# A nanobody against a bacterial archease domain-containing protein

The target was an archease domain-containing protein from bacteria, possibly a single domain of it.

Target sequence: MNRHRQIEHTADLGLEIWGDSRSELFAQAACALREVIVAEAPVNPRETQEIEVSGSDDAELLVAWLSELLFLFECRGFLPSECKLEFGENCLRAQVKGEPFDPQRHPLEREIKAITHHQVLVEEKDGQWHARVYVDI

Starting nanobody (VHH), numbered sequentially rather than by an antibody scheme: QGQLVESGGGLVQPGGSLRLSCADAGDESFLLYMAWYRQAPGKERELVARITIAGWTRYADFVKGRFTISRDNAKSTLYLQMNSLKPEDTAMYYCARPDPSDSRSFYWGQGTRVTVSA

Backbone model:
């Protein structure tokens, strides 16, 4: 008689993102990431960070993009508010405006441990963009 | 501009404890990401533990449960409490923080030596 079973363990959080363009999709993804980390609160465009990431397709670019934003938060407390994105061959360049995290204004919600490649999806149909990405919490 | 100074290393028997400290002599903010790394002879430097600006901690798999990272912002000091030390923990231990002007660069201390004699 078997005395064992698998228990589904959800250490991951799924993000679904939509946009009317590739740039909007990635900007909305940044917003979704921020909202996992901090509660909904105004983030002022006081500073600019320059970001460049590489990826062979949009799924790899998305993971790289979110991973860099997570790194900036972990290391500098940077919270994004506005993004201007440019896509090249196998790369994404962005000017991201935002500000340092302030515990009085930006209540912490969750730690994100990593952006995963698990079942990452970026697709486009008739100019409508959709993505799904899982983060490890 | 600060300089990171580690202390608290030494020779200890297996199963012993040490507490490492890291101070920033430049009186810069300790609200940033801080980490402990180690490097054994002939090996690459590897992460031991880190604490984020939000105060969240993570540990390398080999260290979880034995070591504790903490930070006292009032004293501008980072700590690593090391318990149940093993000979494989013998290494130079470094504290590190990101360069606030360049997220890809780290400021490193000179390190403190930990020797766990078999």
């Amino acid at each position: 008689m078997n005395r064992h079973r698998q228990i589904e363990h959800t250490a991951d959080l799924g993000l679904e993102i939509w946009g009317d363009s590739r740039s909007e999709l990635f900007a909305q993804a940044a917003c979704a990431l921020r909202e996992v980390i901090v509660a909904e609160a105004p983030v002022n465009p006081r500073e600019t960070q320059e970001i460049e990431v590489s990826g062979s397709d949009d799924a790899e670019l998305l993971v790289a993009w979110l991973s860099e934003l997570l790194f900036l938060f972990e290391c500098r407390g940077f919270l994004p508010s506005e993004c201007k994105l440019e896509f090249g061959e196998n790369c994404l360049r962005a000017q991201v405006k935002g500000e340092p995290f302030d515990p009085q204004r930006h209540p912490l919600e969750r730690e994100i441990k990593a952006i995963t490649h698990h079942q990452v999806l970026v697709e486009e149909k008739d100019g409508q963009w959709h993505a799904r990405v899982y983060v490890d919490i | 501009q600060g300089q990171l100074v580690e202390s608290g290393g030494g020779l200890v028997q297996p199963g012993g404890s040490l507490r490492l400290s890291c101070a920033d002599a430049g009186d810069e903010s300790f609200l940033l990401y801080m980490a402990w790394y180690r490097q054994a002879p002939g090996k690459e430097r590897e992460l031991v533990a880190r604490i984020t600006i939000a105060g969240w901690t993570r540990y390398a798999d080999f260290v979880k449960g034995r070591f504790t990272i903490s930070r006292d912002n009032a004293k501008s000091t980072l700590y690593l409490q090391m318990n149940s030390l093993k000979p494989e923990d013998t290494a130079m231990y470094y504290c590190a923080r990101p360069d606030p002007s360049d997220s890809r660069s780290f400021y490193w201390g000179q390190g403190t030596r930990v020797t766990v004699s078999a």

Every structure and binding outcome here was computed, and none was measured.

## CDR1 and CDR3 around target C75

Round 1 made the substitution L32Y in CDR1, and the variant was predicted to bind more weakly than the starting design. Binder L32 had only grazed target C75, and with tyrosine there the model could not place the nanobody reliably. The larger ring may have been hard to accommodate in this setting. The starting design remained the incumbent, the best design so far.

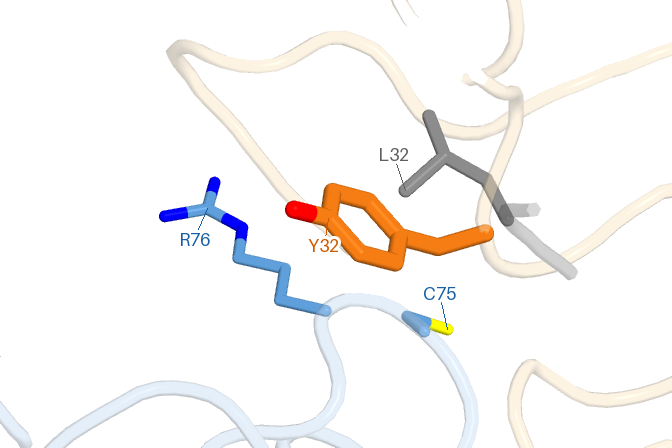
Binder L32Y is shown near target C75 and R76, with the old side chain in gray, the new one in orange and target residues in blue. The close-ups each come from a single predicted structure, whose polar contacts are dashed; the text counts only contacts that most of the models share.

Round 2 tried Y33L at the next position, a substitution predicted to be neutral. Like the tyrosine, binder L33 lay against E74 and C75 on a target helix, and its backbone also formed a hydrogen bond with that of C75. However, binder R50 lost its salt bridge to target E111, and binder W56 left target I37. Gains and losses may have cancelled, and the incumbent stayed.

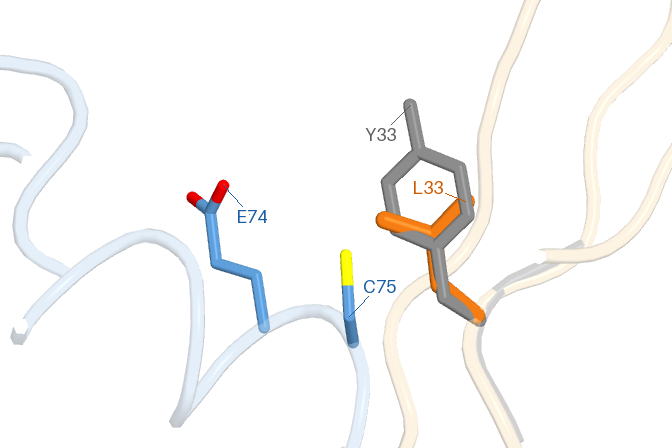
Binder Y33L is shown with target E74 and C75.

Round 3 combined Y33L with S103P in CDR3, and the pair was predicted to bind more tightly. Binder L33 still met target E74 and C75. Where the serine had rested only on target F71, the proline also reached C75 and R76. The gain came despite binder R50 losing target E111 and binder W56 losing target L108 and R110.

Proline offers a compact nonpolar ring and restricts a loop's motion, and either property could suit this helical surface. Since Y33L alone had made little difference, S103P probably supplied the benefit, though it may have needed L33 to do so. Both substitutions were carried forward.

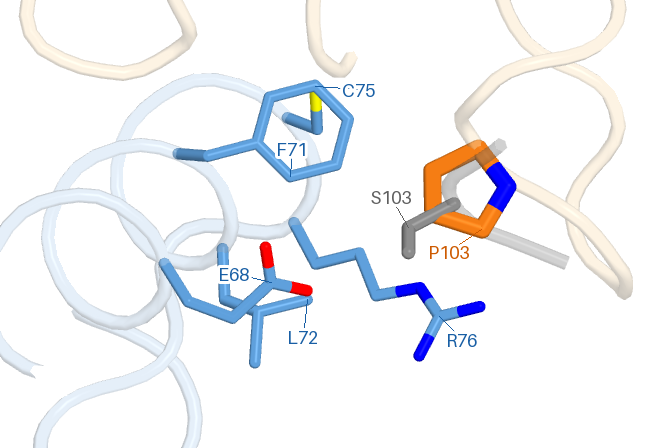
Binder S103P is shown with target E68, F71, L72, C75 and R76.

## CDR2 and the CDR1 rim

In round 4, W56F in CDR2 was computed to be unfavorable and was dropped. The tryptophan had spanned target I37, F73, E74 and E111, whereas the phenylalanine lay against L108, R110 and E111. The smaller ring apparently could not cover the same surface, even though it kept the position aromatic.

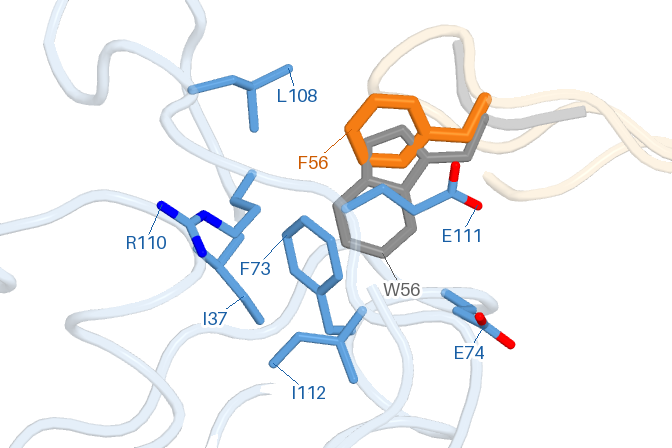
Binder W56F is shown among target I37, F73, E74, L108, R110 and E111.

Round 5 returned to L32Y, which now made the nanobody far more likely to bind, by the model. The contacts did not explain this: the leucine had brushed target C75 and R76, and the tyrosine merely brushed C75. Since round 1, however, the binder had acquired L33 and P103, and the smaller neighbor at 33 may have left room for a ring at 32. A substitution's effect can thus reverse when its surroundings change. Y32 joined the incumbent.

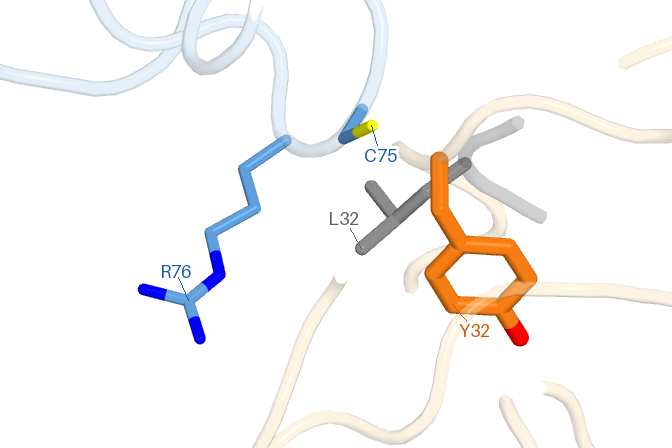
Binder L32Y is shown beside target C75 and R76.

Round 6 introduced T52K in CDR2, which was predicted to be strongly deleterious and was discarded. Binder T52 had sat against target E74, and the lysine variant gave no dependable bound arrangement. A positive charge might seem a natural partner for glutamate, but the long side chain may have crowded a site that suited a short one.

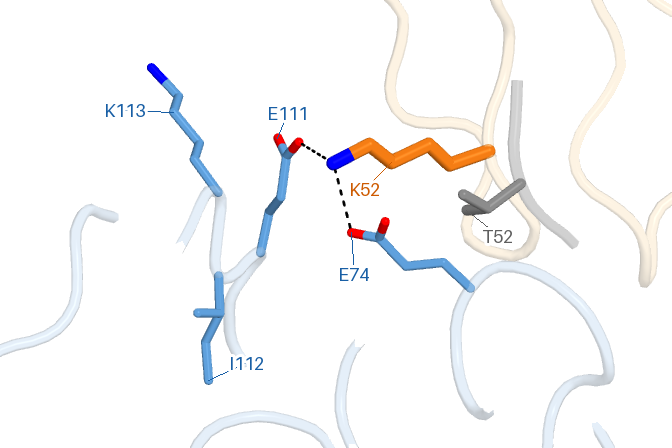
Binder T52K is shown with target E74, E111, I112 and K113.

With A54G in round 7, the nanobody was predicted to bind far more weakly, so alanine was retained. Its methyl group had nestled against target F73 and L108, and without it the model found no convincing complex. Glycine removes that nonpolar contact and loosens the backbone, and either effect could have unsettled CDR2.

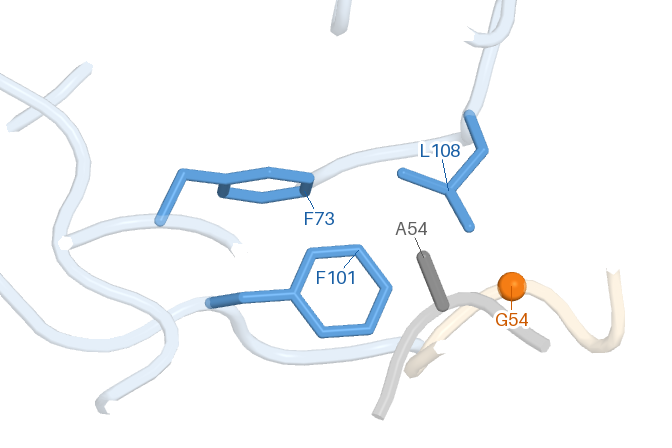
Binder A54G is shown with target F73, F101 and L108.

Round 8 paired L31R in CDR1 with T52K, a combination computed to be highly unfavorable. Binder L31 had skimmed target C75, R76, G77, P100 and F101, while R31 only skimmed target F101 and P103. Binder K52 did form salt bridges with target E74 and E111, and binder Y32 and I53 gained some packing. But binder R50 lost its bridge to target E74, L33 its backbone hydrogen bond with target C75, and A54 its contact with target F73.

The new salt bridges seem to have come at the expense of more useful interactions. T52K had already fared badly alone, while the effect of L31R could not be separated out. Neither was kept.

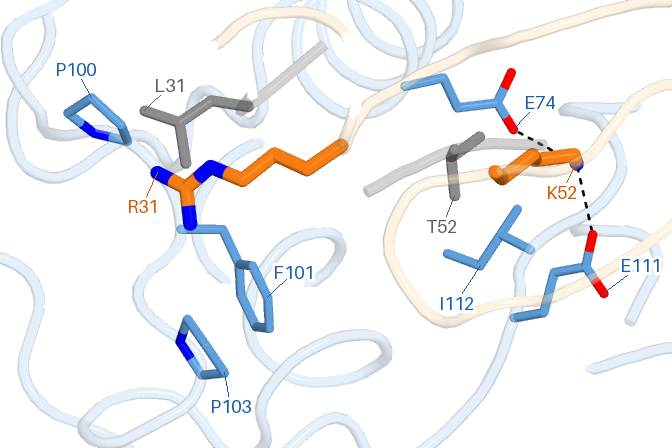
Binder T52K and L31R are shown with target E74, P100, F101, P103 and E111.

Round 9 tested W56N, which left the nanobody much less likely to bind, by the model. The incumbent's tryptophan had covered target I37, F73 and E111, and the asparagine variant could not be placed with confidence. A small polar amide was probably a poor replacement for a broad ring on this partly hydrophobic patch, and W56 stayed.

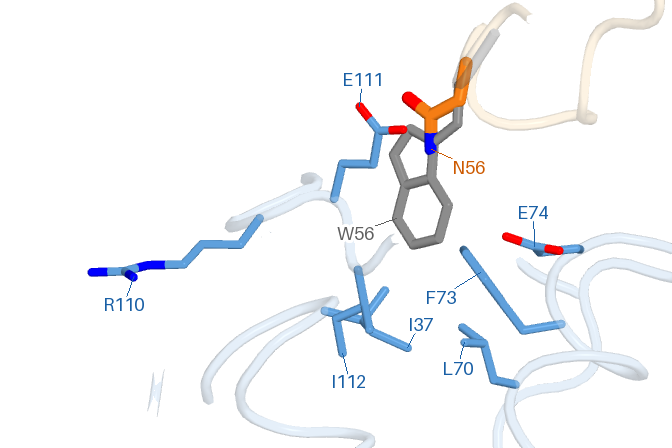
Binder W56N is shown among target I37, L70, F73, E74 and E111.

## CDR3 and CDR2 along the target helix

Round 10 made D99Y and P103M together in CDR3, with no appreciable change in predicted binding. Binder D99 had lightly touched target R76, whereas Y99 made no lasting target contact. Binder M103 kept the proline's contacts with target F71, C75 and R76 and added L72, but binder P100 lost its backbone hydrogen bond to target R76. Wider packing may have offset the lost bond, and the incumbent was unchanged.

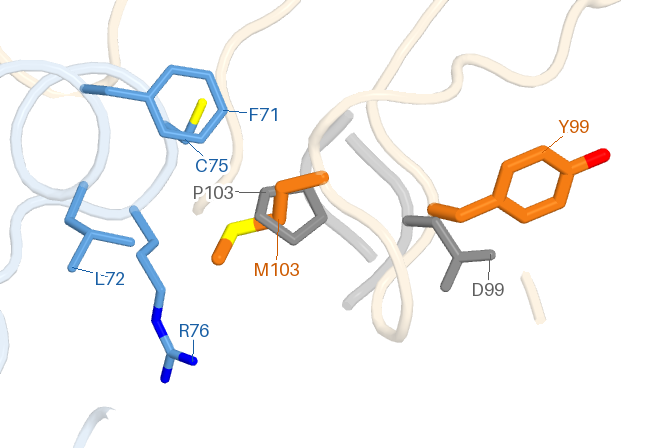
Binder P103M and D99Y are shown with target F71, L72, C75 and R76.

D99N, in round 11, was predicted to be neutral and was not adopted. Aspartate and asparagine both made only glancing contact with target R76. Because they are similar in shape, the result suggested that the negative charge at binder position 99 contributed little.

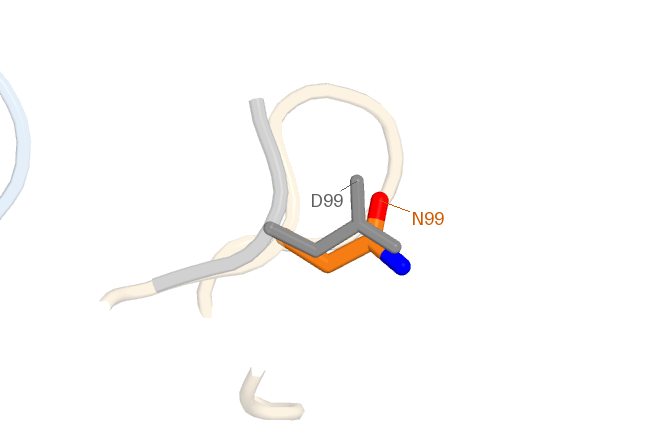
Binder D99N is shown with no target residue close enough to be drawn.

Round 12 retried W56F, now with Y32 present, and the variant was again predicted to bind more weakly. The phenylalanine kept target F73 and E111 but exchanged I37 for L108. Binder A54 shifted from target F73 to F101, binder P103 lost target C75, and binder R58 gained a hydrogen bond to the backbone of target K113. Both phenylalanine variants had lost target I37, which suggested that tryptophan's reach mattered. W56 was retained.

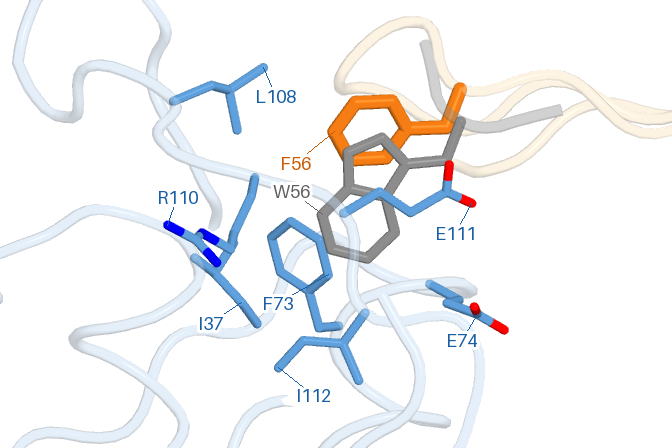
Binder W56F is shown with target I37, F73, L108 and E111.

In round 13, R50Y in CDR2 was computed to be unfavorable and was set aside. The arginine had formed a salt bridge with target E74, which the tyrosine hardly reached. Binder Y32 gained packing on target R76 and binder W56 on target E74, while binder I53 lost target F101. The added packing apparently could not make up for the missing charge pair.

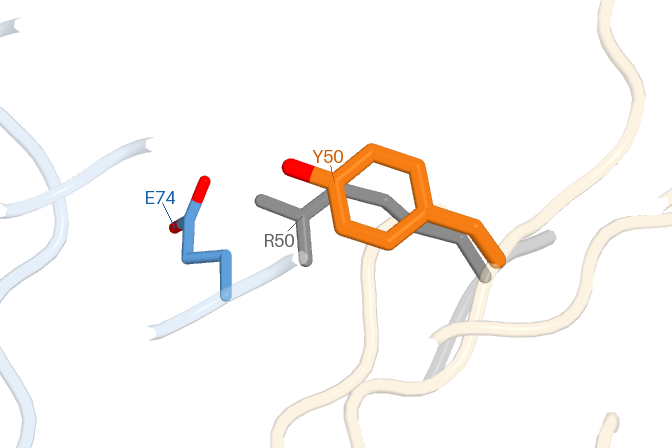
Binder R50Y is shown beside target E74.

Round 14 combined W56K in CDR2 with R104Y in CDR3, and predicted binding was far weaker. In the incumbent, W56 had lain on target I37, F73 and E111, while R104 had formed a salt bridge with target E68 and leaned on F71. The variant yielded no trustworthy complex and was rejected. Earlier rounds made the loss of tryptophan a plausible cause, but removing the arginine's charge could also have contributed.

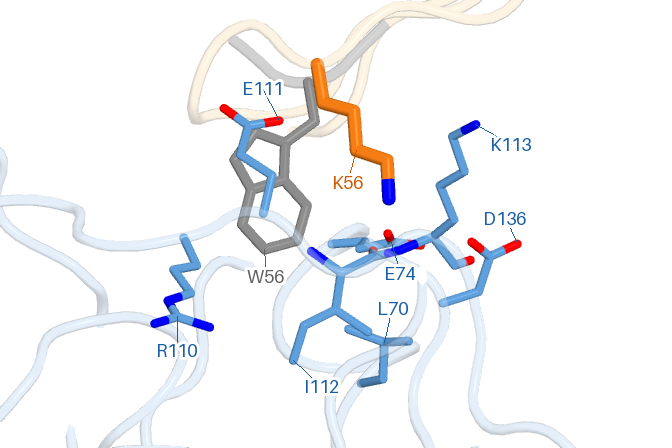
Binder W56K is shown with target L70, E74, R110, E111, K113 and D136.

## The CDR3 loop beside target C75 and R76

Round 15 made P100D in the binder, which was predicted to be beneficial and entered the incumbent. The aspartate preserved the proline's backbone hydrogen bond to target R76. Elsewhere, binder R58 gained a hydrogen bond to the backbone of target K113, and binder P103 lost target C75. A negative charge in the vicinity of R76 or a freer backbone might have helped, but D100 showed no salt bridge, so the cause remained uncertain.

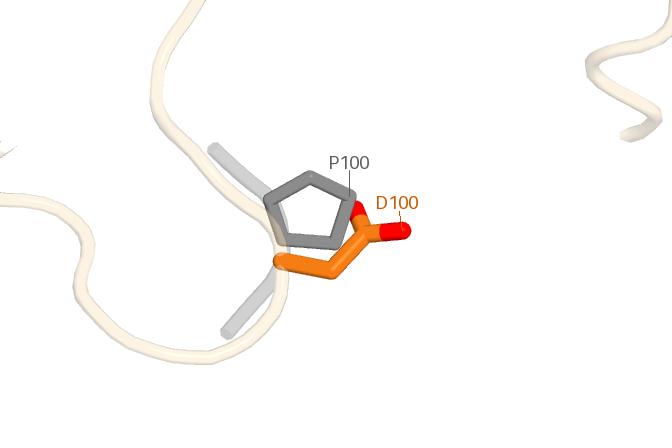
Binder P100D is shown with no target residue near enough to be drawn.

After P98K in round 16, the nanobody was far less likely to bind, by the model, and the proline stayed. Both residues rested against target C75, and binder D99 even gained a backbone hydrogen bond to target R76. The contacts therefore did not account for the drop. Proline may have held CDR3 in a useful shape, or lysine's charge may have been unwelcome near R76.

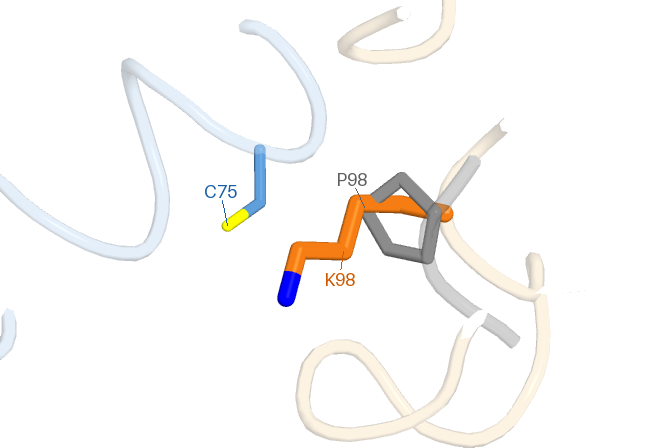
Binder P98K is shown beside target C75.

Round 17 tried D102T, which was predicted to be strongly deleterious and was not kept. Binder D102 had only grazed target R76, and the threonine had no persistent target contact, while binder R58 gained packing on target K113. These small changes explained little of so large an effect. The aspartate may have supported the loop or attracted R76 from a distance.

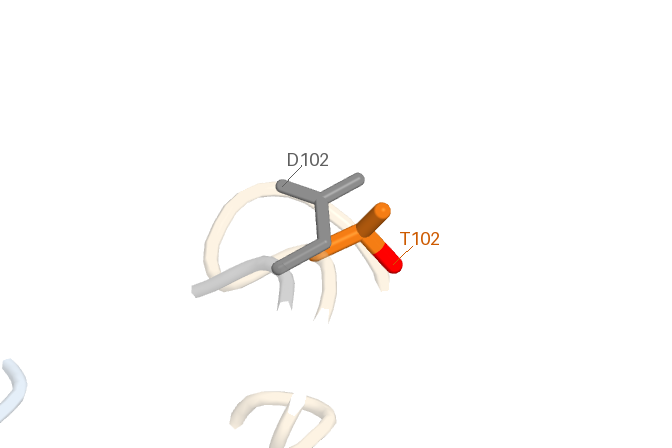
Binder D102T is shown with no target residue within drawing distance.

## The interface as a whole

The best design was the incumbent from round 15, carrying L32Y, Y33L, P100D and S103P. It was predicted to bind far more tightly than the starting nanobody, and its interface was modelled with confidence.

Final sequence: QGQLVESGGGLVQPGGSLRLSCADAGDESFLYLMAWYRQAPGKERELVARITIAGWTRYADFVKGRFTISRDNAKSTLYLQMNSLKPEDTAMYYCARPDDSDPRSFYWGQGTRVTVSA

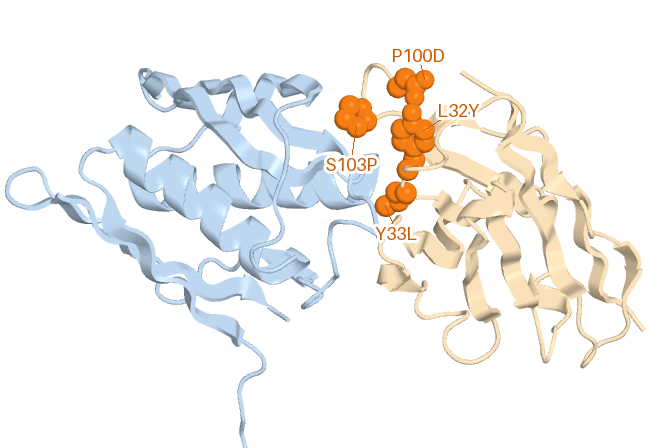
The final complex is shown with the target in pale blue, the binder in pale orange and the side chains that differ from the start as orange spheres.

The predictions favored a binder that gripped the target's helical stretch from E68 to R76 with nonpolar packing, backbone hydrogen bonds and well-placed arginines. Binder L33 and P98 covered target C75, binder P103 lay on target F71 and R76, and binder L33 and D100 made backbone hydrogen bonds to target C75 and R76, respectively. Binder R50 paired with target E74 and binder R104 with target E68, although R104 was never changed alone.

In the binder's CDR2, the model preferred tryptophan's broad ring at 56 over target I37, F73 and E111, alanine's methyl group at 54 against target F73 and L108, and a short threonine at 52. It also favored binder residues whose value was not evident from contacts: aspartate at 100 and 102, and tyrosine at 32 once L33 and P103 were present. Position 99 appeared tolerant of change.

The binder substitutions to avoid, by these predictions, were a smaller or polar residue at 56, glycine at 54, tyrosine at 50, threonine at 102, and lysine at 52 or 98, even where it offered a new salt bridge or hydrogen bond.